The target is a bacterial aspartyl protease, or possibly one domain of it. The binding site lies mostly on strands, which carry Tyr, Phe and Val side chains alongside positively charged Arg and Lys. The binder is a helical miniprotein of 64 residues.

Target sequence: MKKKELKIIGWREELSLPDLGGTDIKVKVDSGAKTSSLHAFDLESYSRLGVHFVKFNIHTVKKKREVSIPCKAKVLEYRNIKSSNGQVERRPVIETRVKLLDEVWIIELTLSNRDEMGFKMLLGREAIKNRFLINPGKSFYCNKKGVKK

Starting binder: SHSKHWPLAMAVAYHVARLKKMPEPDKALIDSLIDELNGEPPDDEADKRAFAELKRQLRELKAQ

Structure prediction before any mutation:
């Protein structure tokens, strides 16, 4: 019996975040980062019965137009993250579903107050391990593998 | 599209998960969580089902 083959993705892809209402989000695949990150803005923290929540906005694409949408999520924890400029930032971490190719699964996602060189999202090592192989010479495998638009 | 009662339901669910891991559940906390749910009665069926399930779990934990 053959092992399950890992699906191939490029160094950048488009994905959905169904729990947040995000569609066609351009993501950089980054095995050098342990945890995934998403550009979010207008963050407002609040709590109920000692449980922490966050309201925020994200950029997404609706009807081929870039728009901003409001989101809310339970904060799993706050985590100290070293950004690419060497600064340590305390970021909220949420759990959310991601859809890429025919896979839907739960990831941990840090909320960053800045994008990463034009990418709204980084898909980190924990999100991709045991699911994908990365082809660093290719982009947007979802659009080329016959996934319905 | 989270309901009006989503933060309360999620907060109580977090506490239920924590209470399940304790060797002896805090009955006073259980009572207070039931009171919180009763103080925000839901008006849609999905929230009613979620609140009913949370209360059921809390009562089950209290009966241990």
């Amino acid at each position: 019996m053959k092992k399950k083959e890992l699906k191939i993705i490029g160094w950048r892809e488009e994905l959905s975040l169904p729990d947040l209402g995000g569609t066609d989000i351009k993501v950089k695949v980054d095995s050098g980062a342990k945890t995934s990150s998403l550009h979010a803005f207008d963050l407002e923290s609040y709590s109920r019965l000692g449980v922490h929540f966050v309201k925020f906005n994200i950029h997404t694409v609706k009807k081929k137009r870039e728009v901003s949408i409001p989101c809310k999520a339970k904060v799993l924890e706050y985590r100290n993250i070293k950004s690419s400029n060497g600064q340590v930032e305390r970021r909220p971490v949420i759990e959310t579903r991601v859809k890429l190719l025919d896979e839907v699964w739960i990831i941990e996602l840090t909320l960053s107050n800045r994008d990463e060189m034009g990418f709204k999202m980084l898909l980190g090592r924990e999100a991709i391990k045991n699911r994908f192989l990365i082809n660093p010479g290719k982009s947007f495998y979802c659009n080329k593998k016959g996934v319905k638009k | 599209s989270h309901s009006k009662h989503w933060p309360l339901a999620m907060a109580v669910a977090y506490h239920v998960a924590r209470l399940k891991k304790m060797p002896e559940p805090d009955k006073a906390l259980i009572d207070s969580l039931i009171d919180e749910l009763n103080g925000e009665p839901p008006d849609d069926e999905a929230d009613k089902r979620a609140f009913a399930e949370l209360k059921r779990q809390l009562r089950e934990l209290k009966a241990q």

The binder's first helix lies across the target's Tyr46, Arg48, Leu49, Val51, Phe53 and Lys72, while its Glu36 and Glu40 form salt bridges with the target's Arg48. Every structure and binding effect here is computed, not measured. Each mutant makes one change to the parent, meaning the best binder so far.

## Met10 to arginine

In the binder's first helix, Met10 rests against the target's Phe53. Relative to the parent, p.Met10Arg is predicted to make a far poorer binder. No reliable pose emerges, so there are no new contacts to read. Plausibly, a positive charge is unwelcome on this greasy patch flanked by lysines.

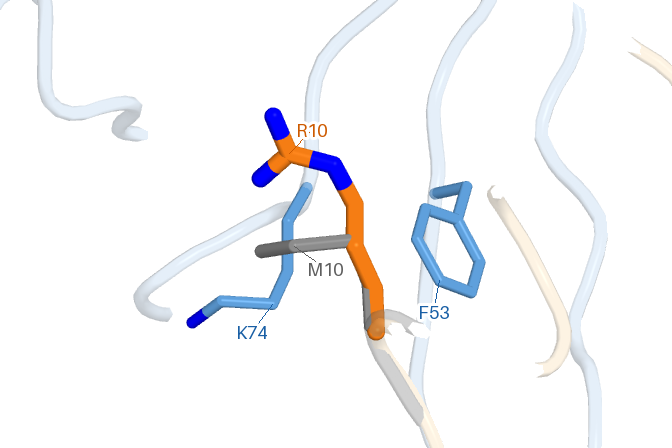
The p.Met10Arg mutant laid onto the parent's pose, with the old side chain gray, the new one orange and the target's Phe53 and Lys74 blue. The close-ups each come from a single predicted structure, whose polar contacts are dashed; only those that persist from model to model count as bonds in the text.

## Leu8 to alanine

Leu8, on the same helix, packs against the target's Arg48 and Leu49. The predicted binding outlook for p.Leu8Ala is negative. Alanine only grazes those residues, probably because a methyl group cannot fill the space leucine occupied.

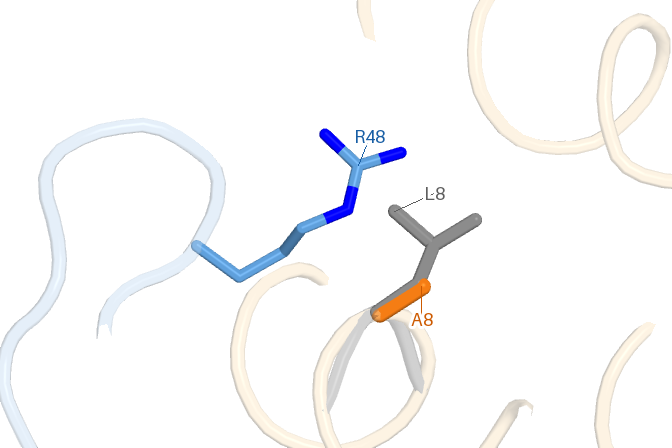
The p.Leu8Ala change by the target's Arg48, with the parent laid onto the new pose.

## His2 to tyrosine

His2, in the binder's opening loop, just brushes the target's Lys72. With p.His2Tyr installed, the binder is expected to be about equivalent. Tyrosine lies against the target's Lys55 and Lys72, and the binder's Met10 also reaches Lys72. Extra contact from a potentially mobile tail seems to count for little.

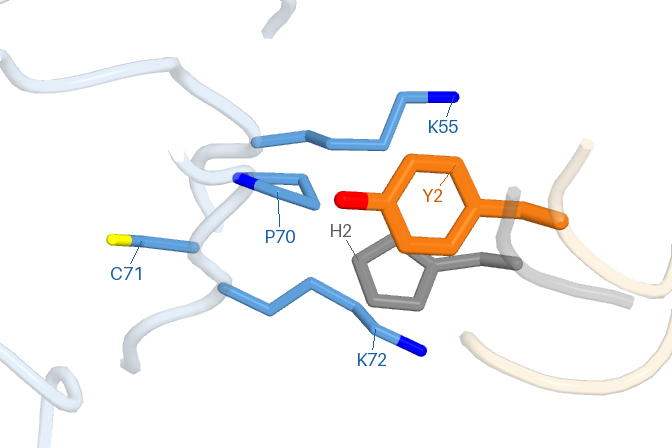
The p.His2Tyr change near the target's Lys55 and Lys72, with the parent laid onto the new pose.

## Pro7 to glutamate

Pro7 sits early in the first helix, touching the target's Tyr46. Compared with the parent, p.Pro7Glu gives a better predicted binder and becomes the new parent. Glutamate hydrogen-bonds to Tyr46, packs against it and Phe53, and forms a salt bridge with Lys72. It also restores the backbone NH that proline lacks. Any of these could help, and this mutant alone cannot separate them.

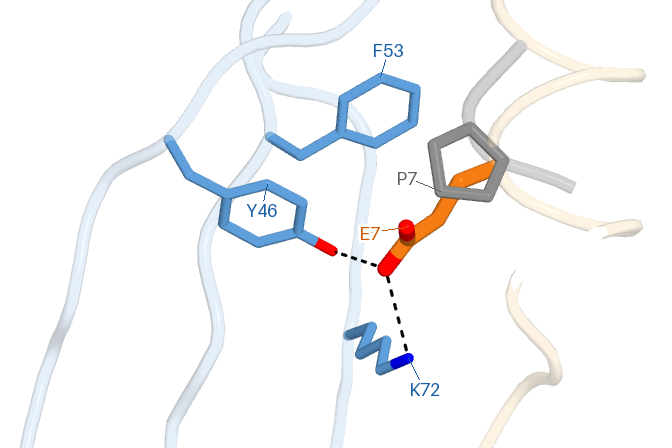
The p.Pro7Glu change among the target's Tyr46, Phe53 and Lys72.

## Tyr14 to histidine

Farther along the helix, Tyr14 leans on the target's Val51. For p.Tyr14His, the computed outlook is neutral, and the parent stays. Histidine keeps the Val51 contact, suggesting that a smaller ring covers it well enough.

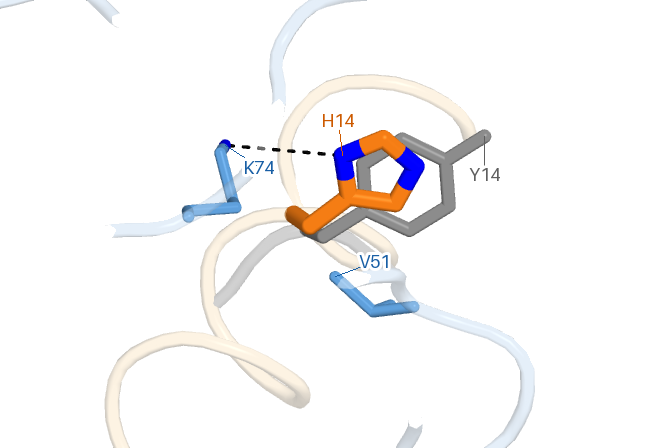
The p.Tyr14His change beside the target's Val51 and Lys74.

## Leu8 to tryptophan

The binder's Leu8 again starts against the target's Arg48 and Leu49. Carrying p.Leu8Trp, the binder is predicted to be inferior. Tryptophan touches both residues, but Arg48 loses its salt bridge to the binder's Glu40 and gains one to Glu7. The bulky ring may disturb the arrangement around this arginine. With alanine also falling short, the position seems to prefer leucine's intermediate size.

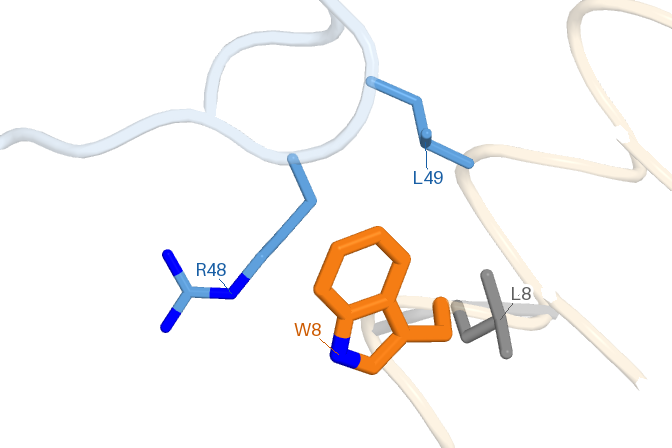
The p.Leu8Trp change next to the target's Arg48 and Leu49.

## Ala11 to glycine

Ala11, in the first helix, nestles among the target's Arg48, Leu49, Val51 and Phe53. Against the parent, p.Ala11Gly makes a poorer binder in the prediction. Glycine makes only glancing contact, and new interactions from the binder's Lys4 backbone to Arg48 and from His15 to Leu49 do not compensate. Losing the methyl probably leaves a gap and makes the helix less stable.

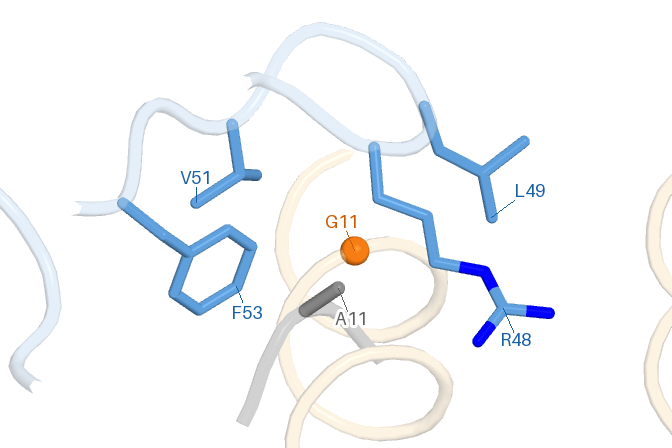
The p.Ala11Gly change facing the target's Arg48, Leu49, Val51 and Phe53.

## Glu7 to serine

The binder's Glu7 hydrogen-bonds to the target's Tyr46, packs against Tyr46 and Phe53, and pairs with Lys72. The modelled outlook for p.Glu7Ser is neutral, so glutamate stays. Serine keeps the hydrogen bond and packing without the salt bridge. The earlier gain therefore seems to owe less to charge than to bonding with Tyr46 or removing proline.

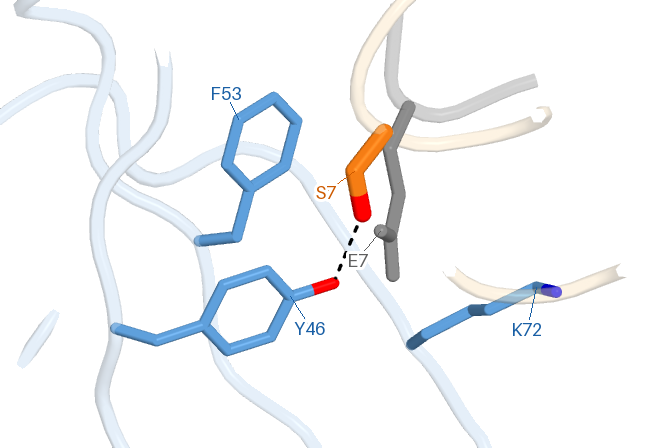
The p.Glu7Ser change with the target's Tyr46, Phe53 and Lys72.

## Trp6 to tyrosine

Trp6, early in the first helix, spreads over the target's Phe53, Lys72 and Ala73. With p.Trp6Tyr in place, predicted binding is weaker. Tyrosine finds no lasting contact with the target. Being aromatic is apparently not enough, and the patch may need tryptophan's broad double ring.

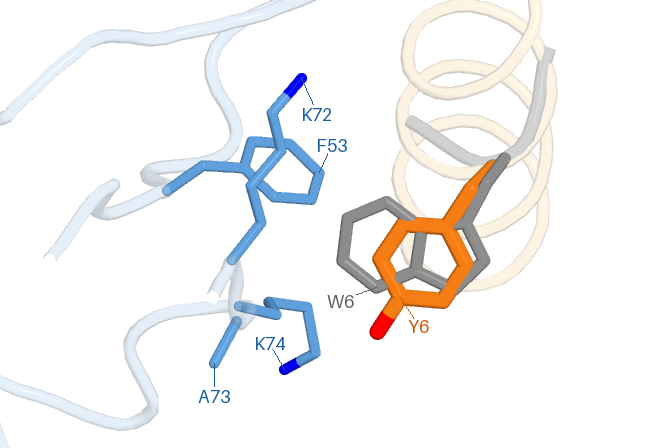
The p.Trp6Tyr change near the target's Phe53, Lys72, Ala73 and Lys74.

## Ser1 to asparagine

Ser1, at the binder's tip, has no stable contact with the target. Relative to the parent, p.Ser1Asn is predicted to give an equivalent binder. Asparagine hydrogen-bonds to the backbone of the target's Asp19 and Leu20. At an exposed chain end, such bonds may do little more than replace bonds to water.

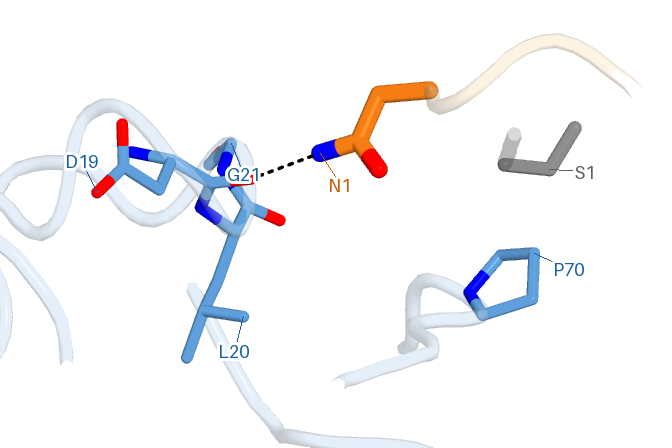
The p.Ser1Asn change by the target's Asp19 and Leu20.

## Met10 to tryptophan

In the current parent, Met10 touches the target's Phe53 and Lys74. The predicted outlook for p.Met10Trp is neutral. Tryptophan keeps both contacts, while the binder's Trp6 reaches Lys74 and its Ser1 forms a backbone hydrogen bond with Asp19. Since a large ring fits, arginine's trouble here was more likely charge than size.

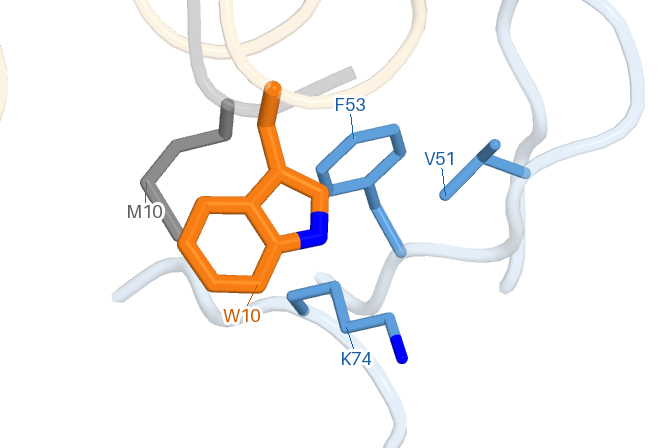
The p.Met10Trp change beside the target's Val51, Phe53 and Lys74.

## Ala9 to isoleucine

Ala9 belongs to the first helix but makes no steady contact with the target. With p.Ala9Ile installed, the binder is predicted to be superior, and it becomes the parent. Isoleucine has no steady target contact either, so the contacts do not explain the gain. Better packing within the binder is one possibility.

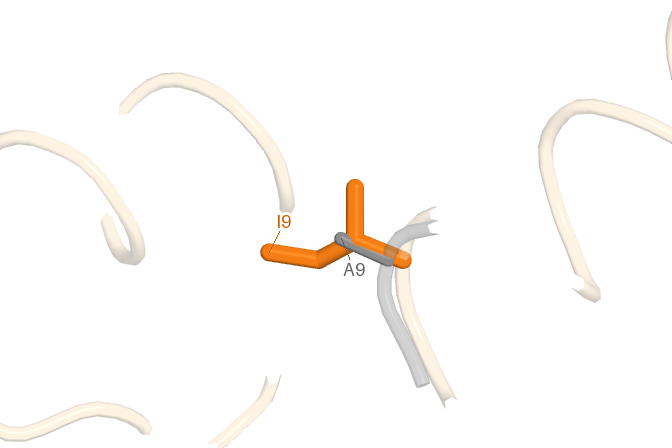
The p.Ala9Ile change, with no target residue close enough to draw.

## Glu53 to alanine

The binder's Glu53, in its third helix, has no lasting contact with the target. Compared with the parent, p.Glu53Ala leaves predicted binding about the same. Alanine is equally uninvolved, as fits a helix-friendly swap away from the interface.

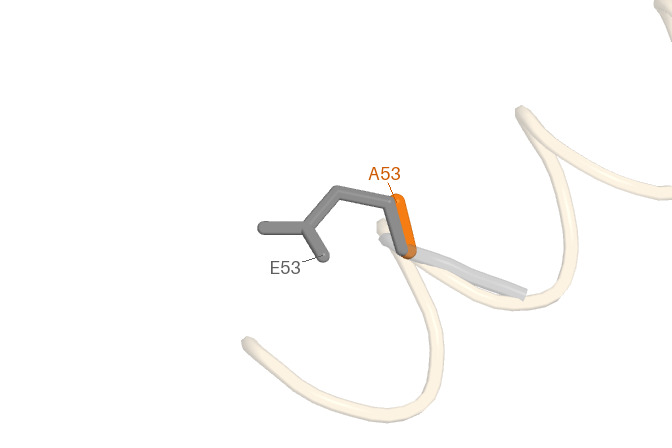
The p.Glu53Ala change, with no target residue near enough to show.

## His2 to phenylalanine

The binder's His2 now packs against the target's Lys72 and hydrogen-bonds to its backbone. For p.His2Phe, the expected outlook is neutral. Phenylalanine gives up that bond and rests against Cys71 and Lys72. As with tyrosine, the tail seems indifferent to which ring it carries.

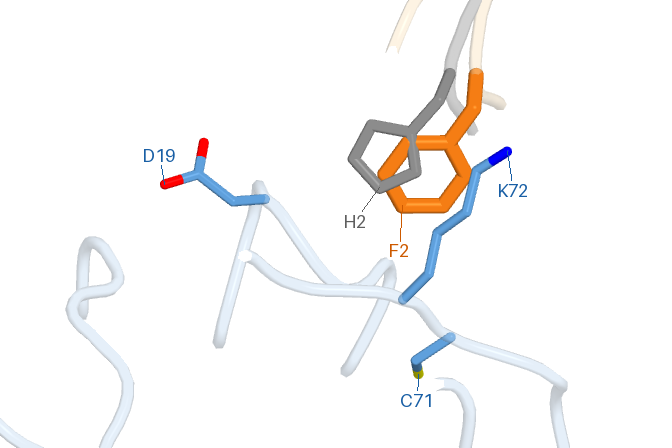
The p.His2Phe change near the target's Asp19, Cys71 and Lys72.

## Glu7 to proline

Glu7 contacts the target's Tyr46, Phe53 and Lys72, with its hydrogen bond and salt bridge intact. With p.Glu7Pro restoring the original residue, the binder is predicted to be far inferior. Proline only skims Tyr46, Arg48 and Phe53.

Neighboring contacts shift too: the binder's His2 lets go of Lys72, Trp6 trades Ala73 for Tyr46, Leu8 gains Leu49 and Met10 gains Lys72. Unlike glutamate or serine, proline cannot hydrogen-bond to Tyr46 through its side chain, and its rigid ring may alter how the helix sits.

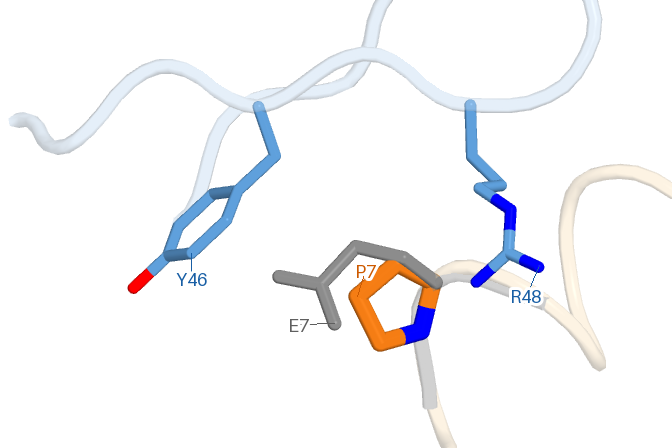
The p.Glu7Pro change by the target's Tyr46 and Arg48, with the parent laid onto the new pose.

## Leu33 to tyrosine

Leu33, in the binder's second helix, scarcely reaches the target's Leu49. Relative to the parent, p.Leu33Tyr yields an equivalent binder in the prediction. Tyrosine packs against Leu49, and the binder's His15 picks up Val51. Added contact at this edge appears to bring little net benefit.

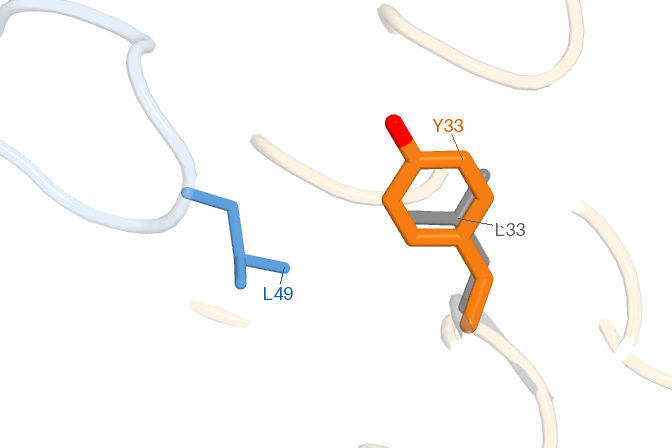
The p.Leu33Tyr change next to the target's Leu49.

## Trp6 to glutamate

The parent's Trp6 covers the target's Phe53, Lys72 and Ala73. The predicted outlook for p.Trp6Glu is strongly negative. Glutamate only brushes Lys72. Although the binder's Ala11 gains contact with Phe53, His2 loses its hydrogen bond to Lys72 and Glu36 its salt bridge to Arg48. Nearby lysines might seem to invite an acid, but this result and the tyrosine mutant both suggest that broad nonpolar coverage matters more.

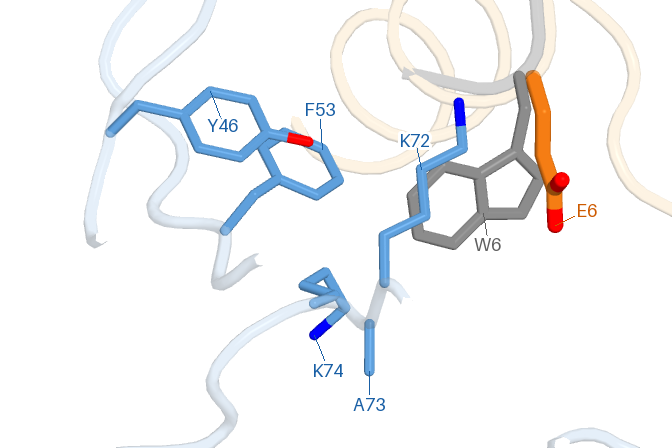
The p.Trp6Glu change near the target's Tyr46, Phe53, Lys72, Ala73 and Lys74.

## What this target wants

The best design carries p.Pro7Glu and p.Ala9Ile. It is predicted to bind far better than the starting design, with a confidently modelled interface.

Final binder: SHSKHWELIMAVAYHVARLKKMPEPDKALIDSLIDELNGEPPDDEADKRAFAELKRQLRELKAQ

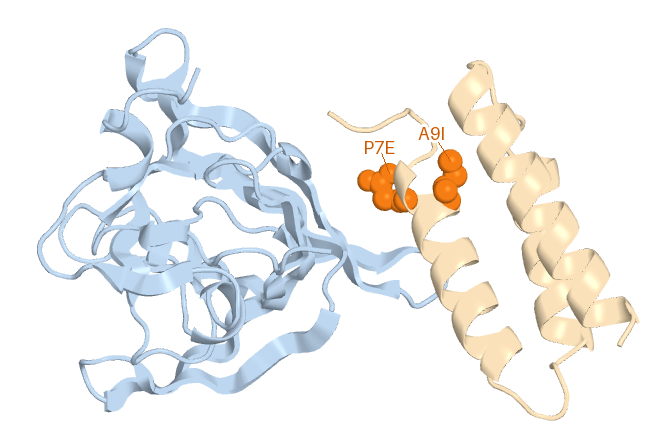
The final complex, with the target pale blue, the binder pale orange and the side chains that differ from the start as orange spheres.

The predictions favor an interface carried by the binder's first helix. They prefer tryptophan at position 6, over the target's Phe53, Lys72 and Ala73, and a hydrogen-bonding glutamate or serine at 7, facing Tyr46. Position 8 suits leucine against Arg48, position 10 takes methionine or tryptophan against Phe53, and position 11 does better with alanine than glycine. Either tyrosine or histidine at 14 covers Val51, and isoleucine is favored at 9 for reasons the contacts leave open.

The binder's His15 hydrogen bond to the target's Leu49 backbone and its Glu36 and Glu40 salt bridges to Arg48 persist in the final design, though none is tested directly. Extra contacts from the tail or position 33 offer little. The predictions argue most strongly against glutamate at 6, proline at 7 and arginine at 10, and also against tyrosine at 6, a much smaller or larger residue at 8, and glycine at 11.